Q: What surface of the target does this nanobody cover?

A: Mostly β-strands, plus some adjoining loop residues, on Cas2, a CRISPR-associated endoribonuclease from Thermosipho. The structures and binding outcomes here are all predictions, with no measurements behind them.

Q: The target sequence is: MRSIKYILVVYDVNEKRINKVHKVLKKYIIWQQNSTFEGNVTQANIKRMIYELNKKINSKEDSILIYFFNSKTVIRKEVDGIEKWNVSSNFI

The starting nanobody is: QLQLVESGGGLVQAGGSLRLSCTASGSTLFMGWFRQGPGKEREFVAVIIWSSGMTYYVDSVKGRFTISRDNAKNTLYLQMNSLKSEDTAVYYCAAKGYRRNEDPYWGKGTRVTVSS

Computed backbone of the complex, before any changes:
Amino acid sequence: MRSIKYILVVYDVNEKRINKVHKVLKKYIIWQQNSTFEGNVTQANIKRMIYELNKKINSKEDSILIYFFNSKTVIRKEVDGIEKWNVSSNFI
Amino acid sequence: QLQLVESGGGLVQAGGSLRLSCTASGSTLFMGWFRQGPGKEREFVAVIIWSSGMTYYVDSVKGRFTISRDNAKNTLYLQMNSLKSEDTAVYYCAAKGYRRNEDPYWGKGTRVTVSS
């Protein structure tokens, strides 16, 4: 078992694509409410999830944000098809 | 616009306890506490994800601090036990709303001074 991350996914996706996005997210994490999913996921599965999401969204209209939680920081990543995973977005 | 109001800071002797509160004016994705000690940068203390109640803490406070929430009152708490002089700081409540382009919201801070 390598790196397991707890993530919170927040999405704003056009209704014509929302069901496809839900099908991807449900494979990895649990729906909570108000366009959010969260759960524990390995780093490898996060990469797979992002790849699948990028195939289902329109990066010009849709927004998917992933927050990563750990004992040092909260990190935000935006999913839009061309963004690289990174960002040292502390709360500041 | 989300507003955050902190309270509960004060002067306490090492080994003592304090409980901080922060009331939010609306719904949040997650809320947390940060602190800034004298001459230091602001640092993460703890966070709670509002819907699930999942929590995360900086290592230096694990086992001593407990973050919690009251959904009905939109209120965040930080129970601080076994306080040490290095816990002296201004403690800031922080929150993230649901909008993508929205910067985090910050309270004005509440001062905690731990004397030896």
């Amino acid at each position: 078992m390598r790196s397991i991350k707890y993530i919170l996914v927040v999405y704003d996706v056009n209704e014509k694509r929302i069901n496809k996005v839900h099908k991807v997210l449900k494979k990895y994490i649990i729906w909570q409410q108000n366009s959010t999913f969260e759960g524990n996921v390995t780093q490898a599965n996060i990469k797979r999830m992002i790849y699948e999401l990028n195939k289902k969204i329109n990066s010009k209209e849709d927004s998917i944000l992933i927050y990563f939680f750990n004992s040092k920081t909260v990190i935000r990543k935006e999913v839009d098809g061309i963004e690289k995973w990174n960002v040292s977005s502390n709360f500041i | 616009q989300l507003q955050l109001v902190e309270s509960g800071g004060g002067l306490v002797q090492a080994g003592g306890s304090l409980r901080l509160s922060c009331t939010a004016s609306g719904s949040t994705l997650f809320m947390g506490w940060f602190r800034q000690g004298p001459g230091k940068e602001r640092e993460f203390v703890a966070v709670i994800i509002w819907s699930s109640g999942m929590t995360y803490y900086v290592d230096s406070v694990k086992g001593r601090f407990t973050i919690s929430r009251d959904n009905a009152k939109n209120t965040l708490y930080l129970q601080m036990n076994s306080l040490k002089s290095e816990d002296t700081a201004v403690y800031y409540c922080a929150a993230k709303g649901y909008r993508r382009n929205e910067d985090p919201y910050w309270g004005k801070g509440t001062r905690v001074t731990v004397s030896s």

How are residues named?

A: Sequentially along each chain, without antibody numbering. Substituted residues always belong to the binder, and the residues they touch belong to the target.

Q: In CDR1, F30 rests on the target's L8, Y67, F69, V74 and F91. In CDR3, Y98 touches N34. Does F30→L/Y98→A weaken binding?

A: Yes, predicted binding is weaker, so the starting design remains the current lead. The variant has no reliable pose. Both side chains shrink, which may leave target surface uncovered.

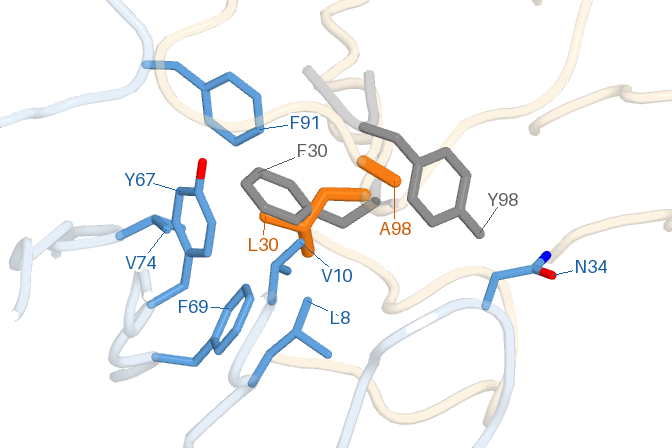
F30→L/Y98→A overlaid on the earlier pose near N34, Y67 and F69, with old side chains gray, new ones orange and target residues blue. Throughout, dashed lines are the polar contacts of just the one model drawn; some don't hold up in repeat predictions, and the text doesn't count them.

Q: CDR3's K96 lies against Y67. Would F30→L/K96→V outcompete the current lead?

A: Plausibly not; they are predicted to be evenly matched, and the lead stays. L30 keeps F30's partners except V74, V96 touches F91, and the binder's I49 reaches E38. Leucine may be tolerated here, or valine may offset its cost.

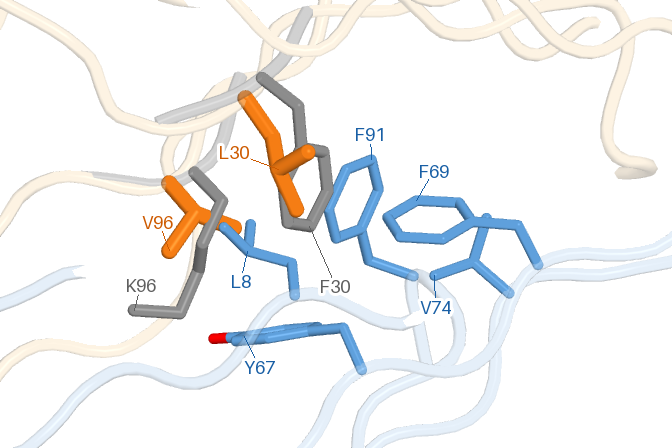
F30→L/K96→V beside target Y67, V74 and F91.

Q: Framework V47 touches F69. CDR3's R100 touches L65, hydrogen-bonds to S63, makes a backbone hydrogen bond with R76 and forms a salt bridge with E78. Does V47→D/R100→E make the binder less effective?

A: Yes, far less in the prediction, with no dependable pose. One carboxylate would face an aromatic ring and the other the acidic E78, both probably unfavorable.

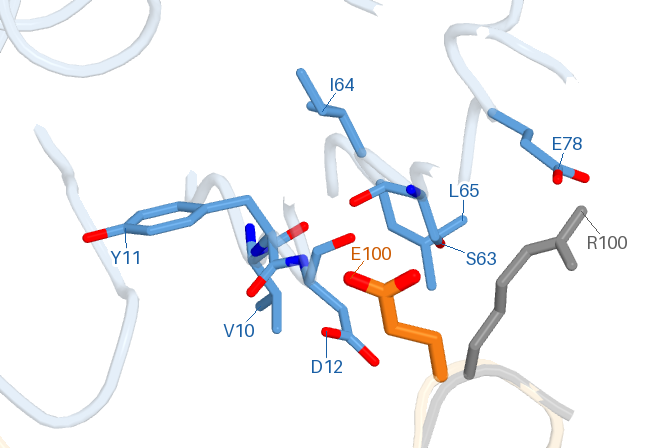
R100→E overlaid on the earlier pose near target S63, L65 and E78.

Q: CDR2's S51 hydrogen-bonds to E38, and CDR3's P104 rests on F91. Gain, loss or no change from S51→D/P104→I?

A: A predicted loss, and the binder cannot be placed with confidence. Aspartate may repel E38, while removing proline may loosen CDR3.

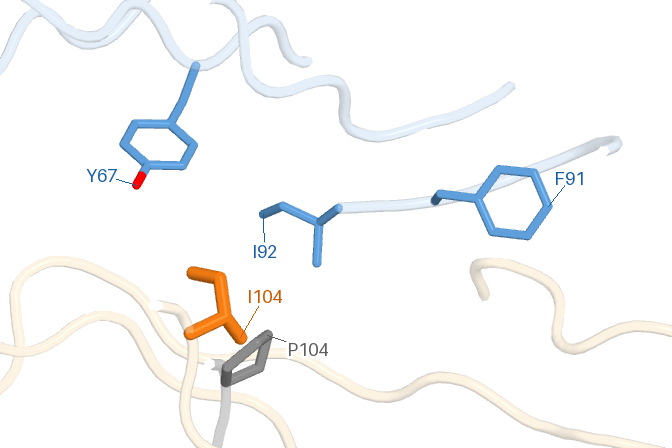
P104→I beside target Y67, F91 and I92.

Q: Next to F30, the binder's L29 contacts L8 and V10. Does L29→F/F30→Y weaken binding?

A: Yes, predicted binding is far weaker, and no clear pose emerges. This hydrophobic patch may lack room for an extra ring or a partner for a buried hydroxyl.

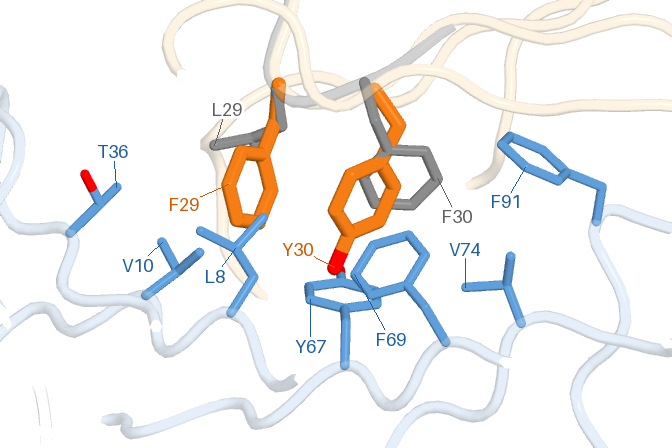
L29→F/F30→Y overlaid on the earlier pose near target L8, V10 and Y67.

Q: In CDR2, S51 bonds to E38 and M54 touches Y6. Would S51→V/M54→Y outcompete the current lead?

A: Yes, it is predicted to, and it becomes the current lead. V51 trades the hydrogen bond for contact with Q33, and Y54 lies on Y6. The binder's I49 gains E38, while its Y56 leaves Y6 and hydrogen-bonds to the S71 backbone. Ring-against-ring packing may help, though the substitutions are not tested separately.

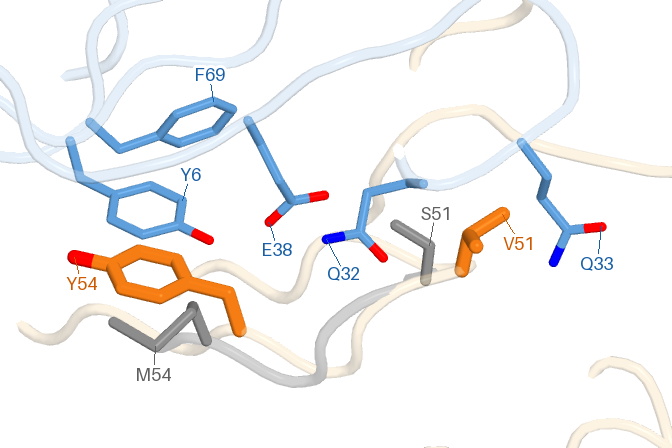
S51→V/M54→Y beside target Y6, Q33 and E38.

Q: F30 sits among Y67, F69, V74 and F91, and CDR2's I49 touches Y6, L8, E38 and F69. Does F30→E/I49→D make the binder less effective?

A: Yes, it is modelled as far less effective, without a trustworthy pose. Burying charges against this largely nonpolar surface probably strips their water with little in return.

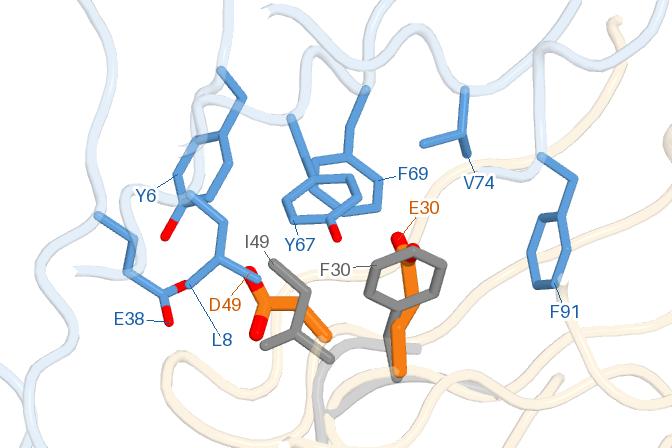
F30→E/I49→D overlaid on the earlier pose near target Y6, E38 and F69.

Q: L29 touches L8, V10 and Y67. Y56, at the edge of CDR2, meets N70 and S71. Gain, loss or no change from L29→Y/Y56→R?

A: A large predicted loss, leaving the pose uncertain. A ring at position 29 again accompanies a steep drop, suggesting crowding, but arginine could contribute too.

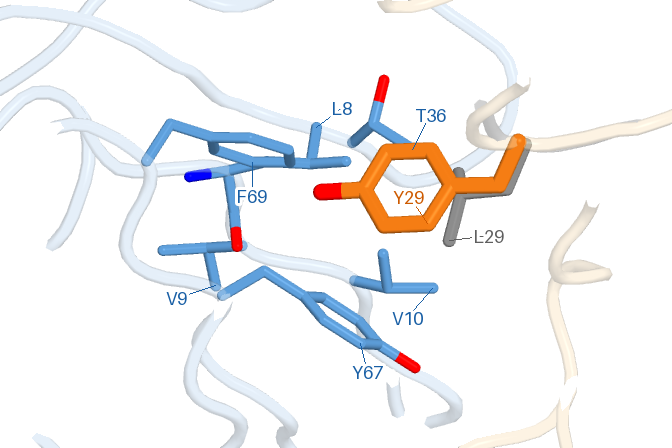
L29→Y overlaid on the earlier pose near target L8, V10 and Y67.

Q: CDR2's S52 hydrogen-bonds to E38, while Y98 now only grazes N34 and T36. Does S52→N/Y98→L weaken binding?

A: Yes, it is predicted to be far weaker, with no settled pose. Serine's short hydroxyl may suit E38 better than a longer amide does, though losing the tyrosine may also matter.

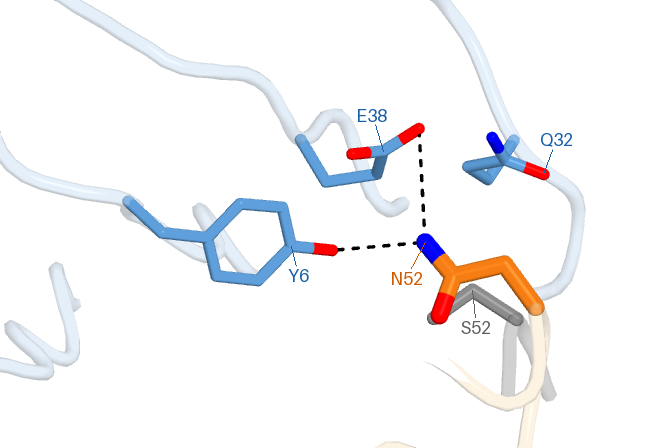
S52→N beside target Y6, Q32 and E38.

Q: R100 engages L65, R76 and E78, and P104 touches F91 and I92. Would R100→S/P104→I outcompete the current lead?

A: No, it would be expected to lose. S100 keeps only L65 and I104 only F91, although the binder's F34 picks up I92. The missing salt bridge or the missing proline could explain it.

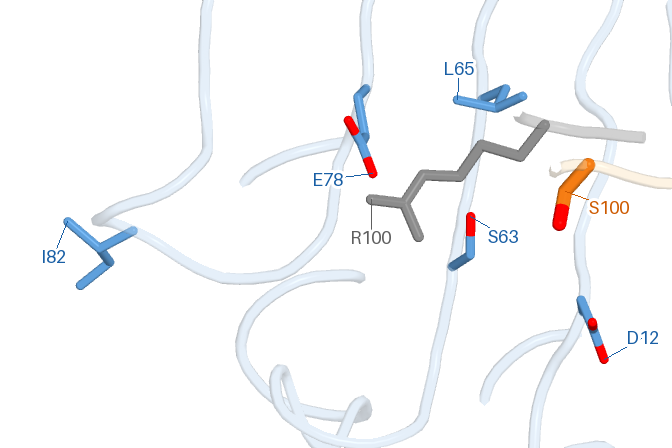
R100→S beside target S63, L65 and E78.

Q: G32, just past CDR1, brushes F91. Y56 touches N70 and bonds to the S71 backbone. Does G32→P/Y56→F make the binder less effective?

A: No, it is predicted to be about equally effective, and neither substitution is kept. P32 rests on F91, F56 contacts Y6, F69 and N70, and the binder's F44 gains S71. New packing may balance the lost hydrogen bond.

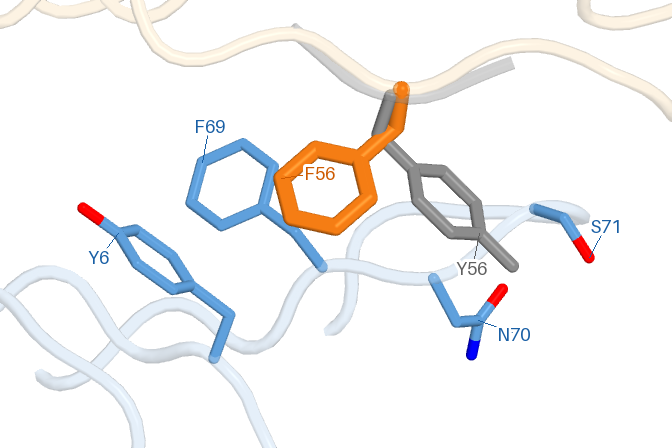
Y56→F beside target Y6, F69, N70 and S71.

Q: In CDR3, K96 touches Y67 and N101 has no steady partner. Gain, loss or no change from K96→V/N101→Y?

A: A predicted gain, making this the current lead. V96 touches both Y67 and F91, while Y101 lies against E78 and hydrogen-bonds to it. The pose shifts, and the binder's F30, F34 and A94 leave F91. Tyrosine's longer reach is a plausible reason, since K96→V brings no net gain alongside F30→L, but that pairing does not isolate it.

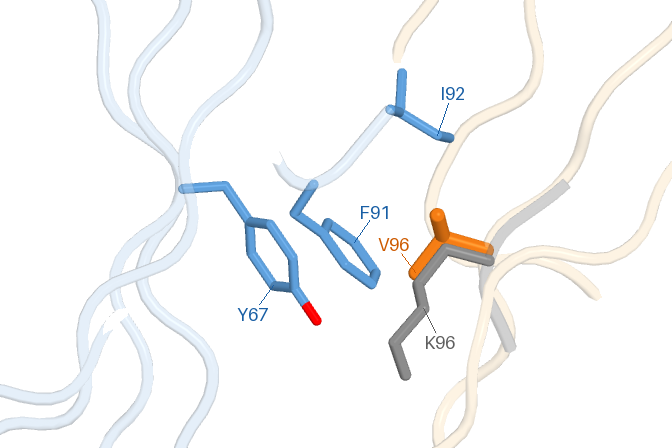
K96→V beside target Y67, F91 and I92.

Q: With Y101 on E78 and P104 on F91 and I92, does Y101→H/P104→L weaken binding?

A: Yes, computed binding is weaker. H101 only skims R76 and E78, L104 keeps just F91, and the binder's F30 loses L8 while its Y56 gains F69. Histidine may be too short to replace tyrosine's hydrogen bond.

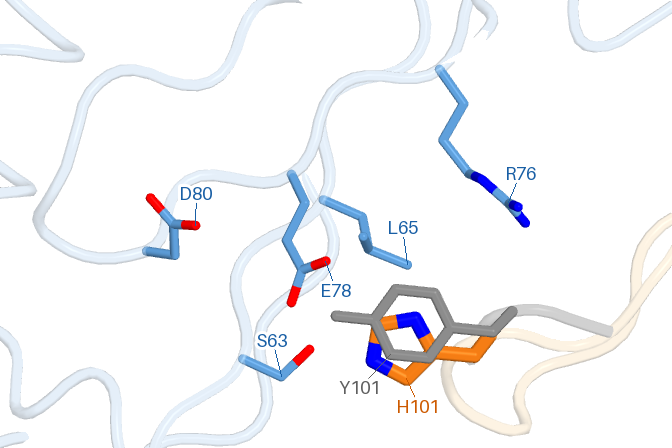
Y101→H beside target L65, R76 and E78.

Q: Y54 rests on Y6, and Y56 on N70 and S71. Would Y54→F/Y56→Q outcompete the current lead?

A: Yes, the prediction favors it, and it takes the lead. F54 touches F69 as well as Y6, Q56 keeps N70 and S71, and the binder's F44 gains S71. Phenylalanine may fit the aromatic pair better, while flexible glutamine may suit the polar edge.

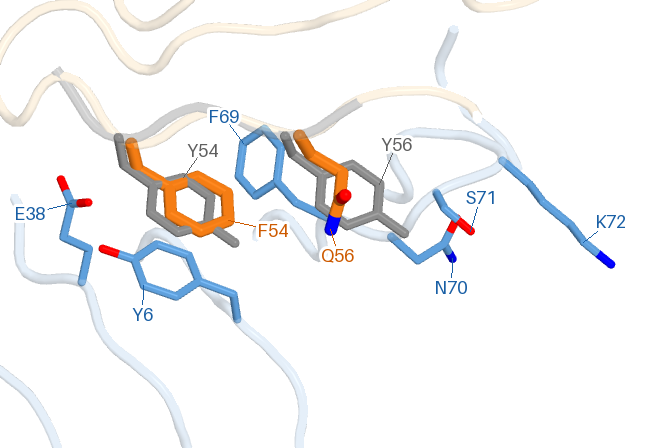
Y54→F/Y56→Q beside target Y6, F69, N70 and S71.

Q: Q56 meets N70 and S71, and Y98 now hydrogen-bonds to N34. Does Q56→Y/Y98→A make the binder less effective?

A: Yes, far less, as modelled. Y56 keeps the same partners, but A98 has no stable contact. Elsewhere, the binder's L29, F30 and F54 lose Y67, I92 and F69, respectively. Y98 may help brace the wider interface.

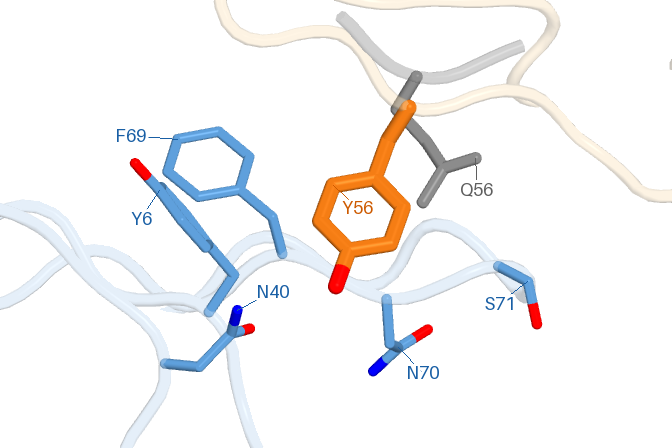
Q56→Y beside target F69, N70 and S71.

Q: F30 contacts L8, Y67, F69, V74 and I92, and F54 spans Y6 and F69. Gain, loss or no change from F30→I/F54→L?

A: A large computed loss. I30 misses V74 and I92, L54 misses F69, and other contacts rearrange. The smaller side chains probably fill the surface less well, although the even result with F30→L/K96→V suggests position 30 does not always need a ring.

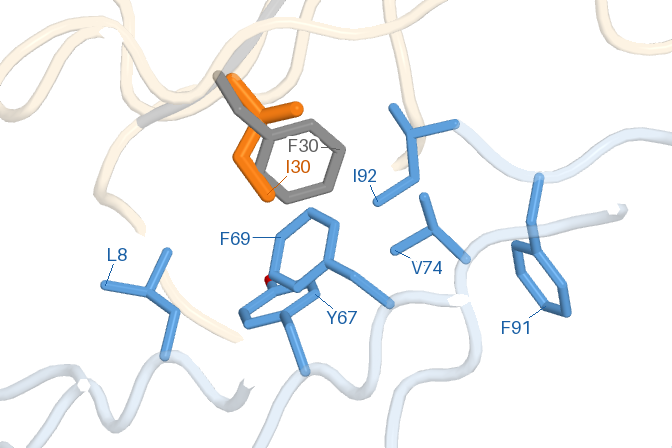
F30→I beside target L8, F69, V74 and I92.

Q: V51 touches Q33, and F54 touches Y6 and F69. Does V51→S/F54→V weaken binding?

A: Yes, predicted binding is weaker. S51 only brushes Q32 and E38, and V54 keeps Y6 alone. The binder's Q56 loses S71, though its E102 adds a backbone hydrogen bond with R76. Reduced CDR2 packing is a likely cause.

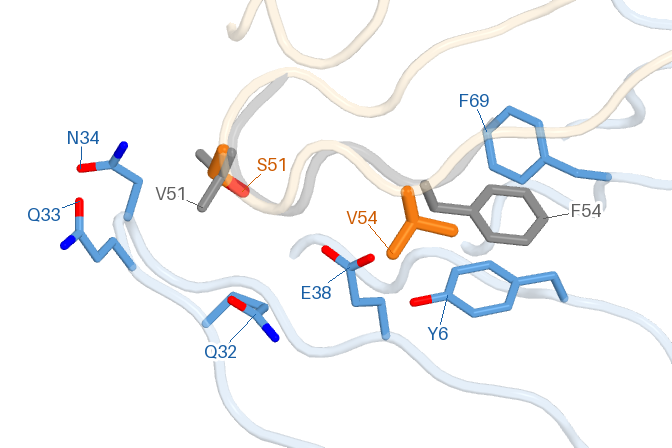
V51→S/F54→V beside target Y6, Q33, E38 and F69.

Q: Q56 sits on N70 and S71, and P104 on F91 and I92. Would Q56→Y/P104→W outcompete the current lead?

A: No, it is predicted to lose heavily. Y56 adds F69 and a hydrogen bond to the S71 backbone, but W104 merely grazes V74, N90 and I92, and the binder's F30 and F34 lose I92. Tryptophan may be too bulky to nestle against the target's C-terminal tail.

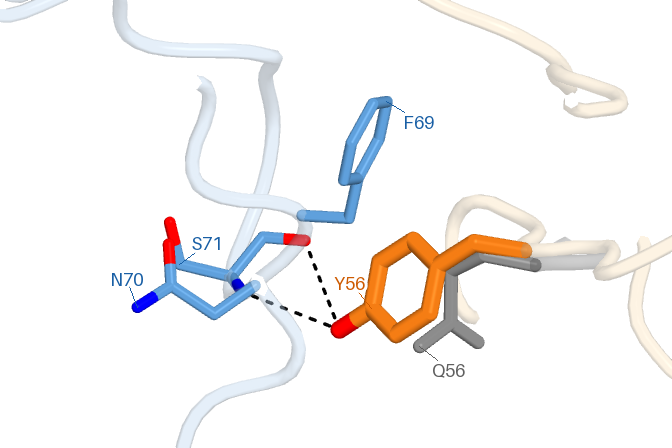
Q56→Y beside target F69, N70 and S71.

Q: F54 covers Y6 and F69, while Y101 touches L65 and bonds to E78. Does F54→V/Y101→P make the binder less effective?

A: Yes, it is predicted to be far less effective. V54 loses F69. P101 leaves E78, touches V10 and L65, and makes a backbone hydrogen bond with Y67. The pose shifts, with binder residues gaining F91 but losing I92. Proline may reshape CDR3 as well as removing the hydroxyl.

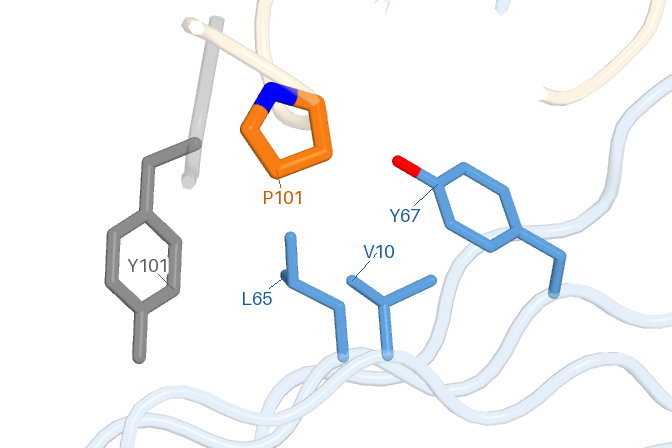
Y101→P near target V10, L65 and Y67, with the old binder overlaid on the new pose.

Q: Which design ranks highest overall?

A: The one carrying S51→V/M54→F/Y56→Q/K96→V/N101→Y. It is predicted to bind far better than the start, with moderate confidence in its modelled interface.

Its sequence is: QLQLVESGGGLVQAGGSLRLSCTASGSTLFMGWFRQGPGKEREFVAVIIWVSGFTQYVDSVKGRFTISRDNAKNTLYLQMNSLKSEDTAVYYCAAVGYRRYEDPYWGKGTRVTVSS

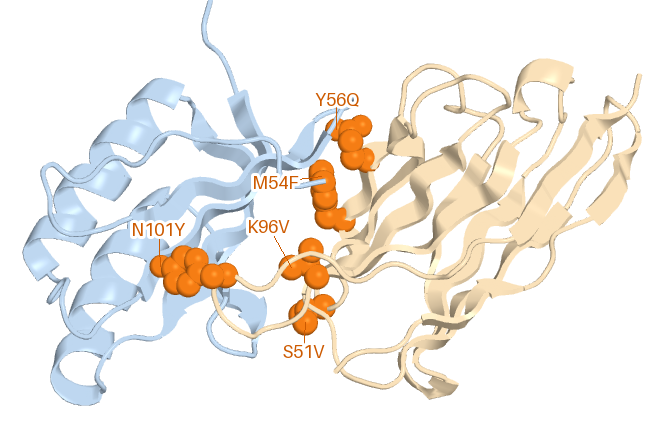
The whole final complex, with the target pale blue, the binder pale orange and side chains that differ from the start as orange spheres.

Q: What does this target want from a binder?

A: The predictions favor a hydrophobic center, with the binder's L29, F30, V47, I49 and F54 covering the target's Y6, L8, V10, Y67 and F69. Compact V96 and P104, along with framework F34 and W106, meet the target's tail at F91 and I92, and V51 rests on Q33.

Around that center, they favor polar groups of suitable reach: binder S52 for E38, Q56 for N70 and S71, Y98 for N34, R100 for S63, and Y101 for E78.

Because the substitutions come in pairs, single-position preferences remain inferences. The predictions argue against acids facing the hydrophobic center, E38 or E78, against rings at binder position 29 and smaller aliphatic side chains at 54, and against replacing S52, Y98, R100, Y101 or P104.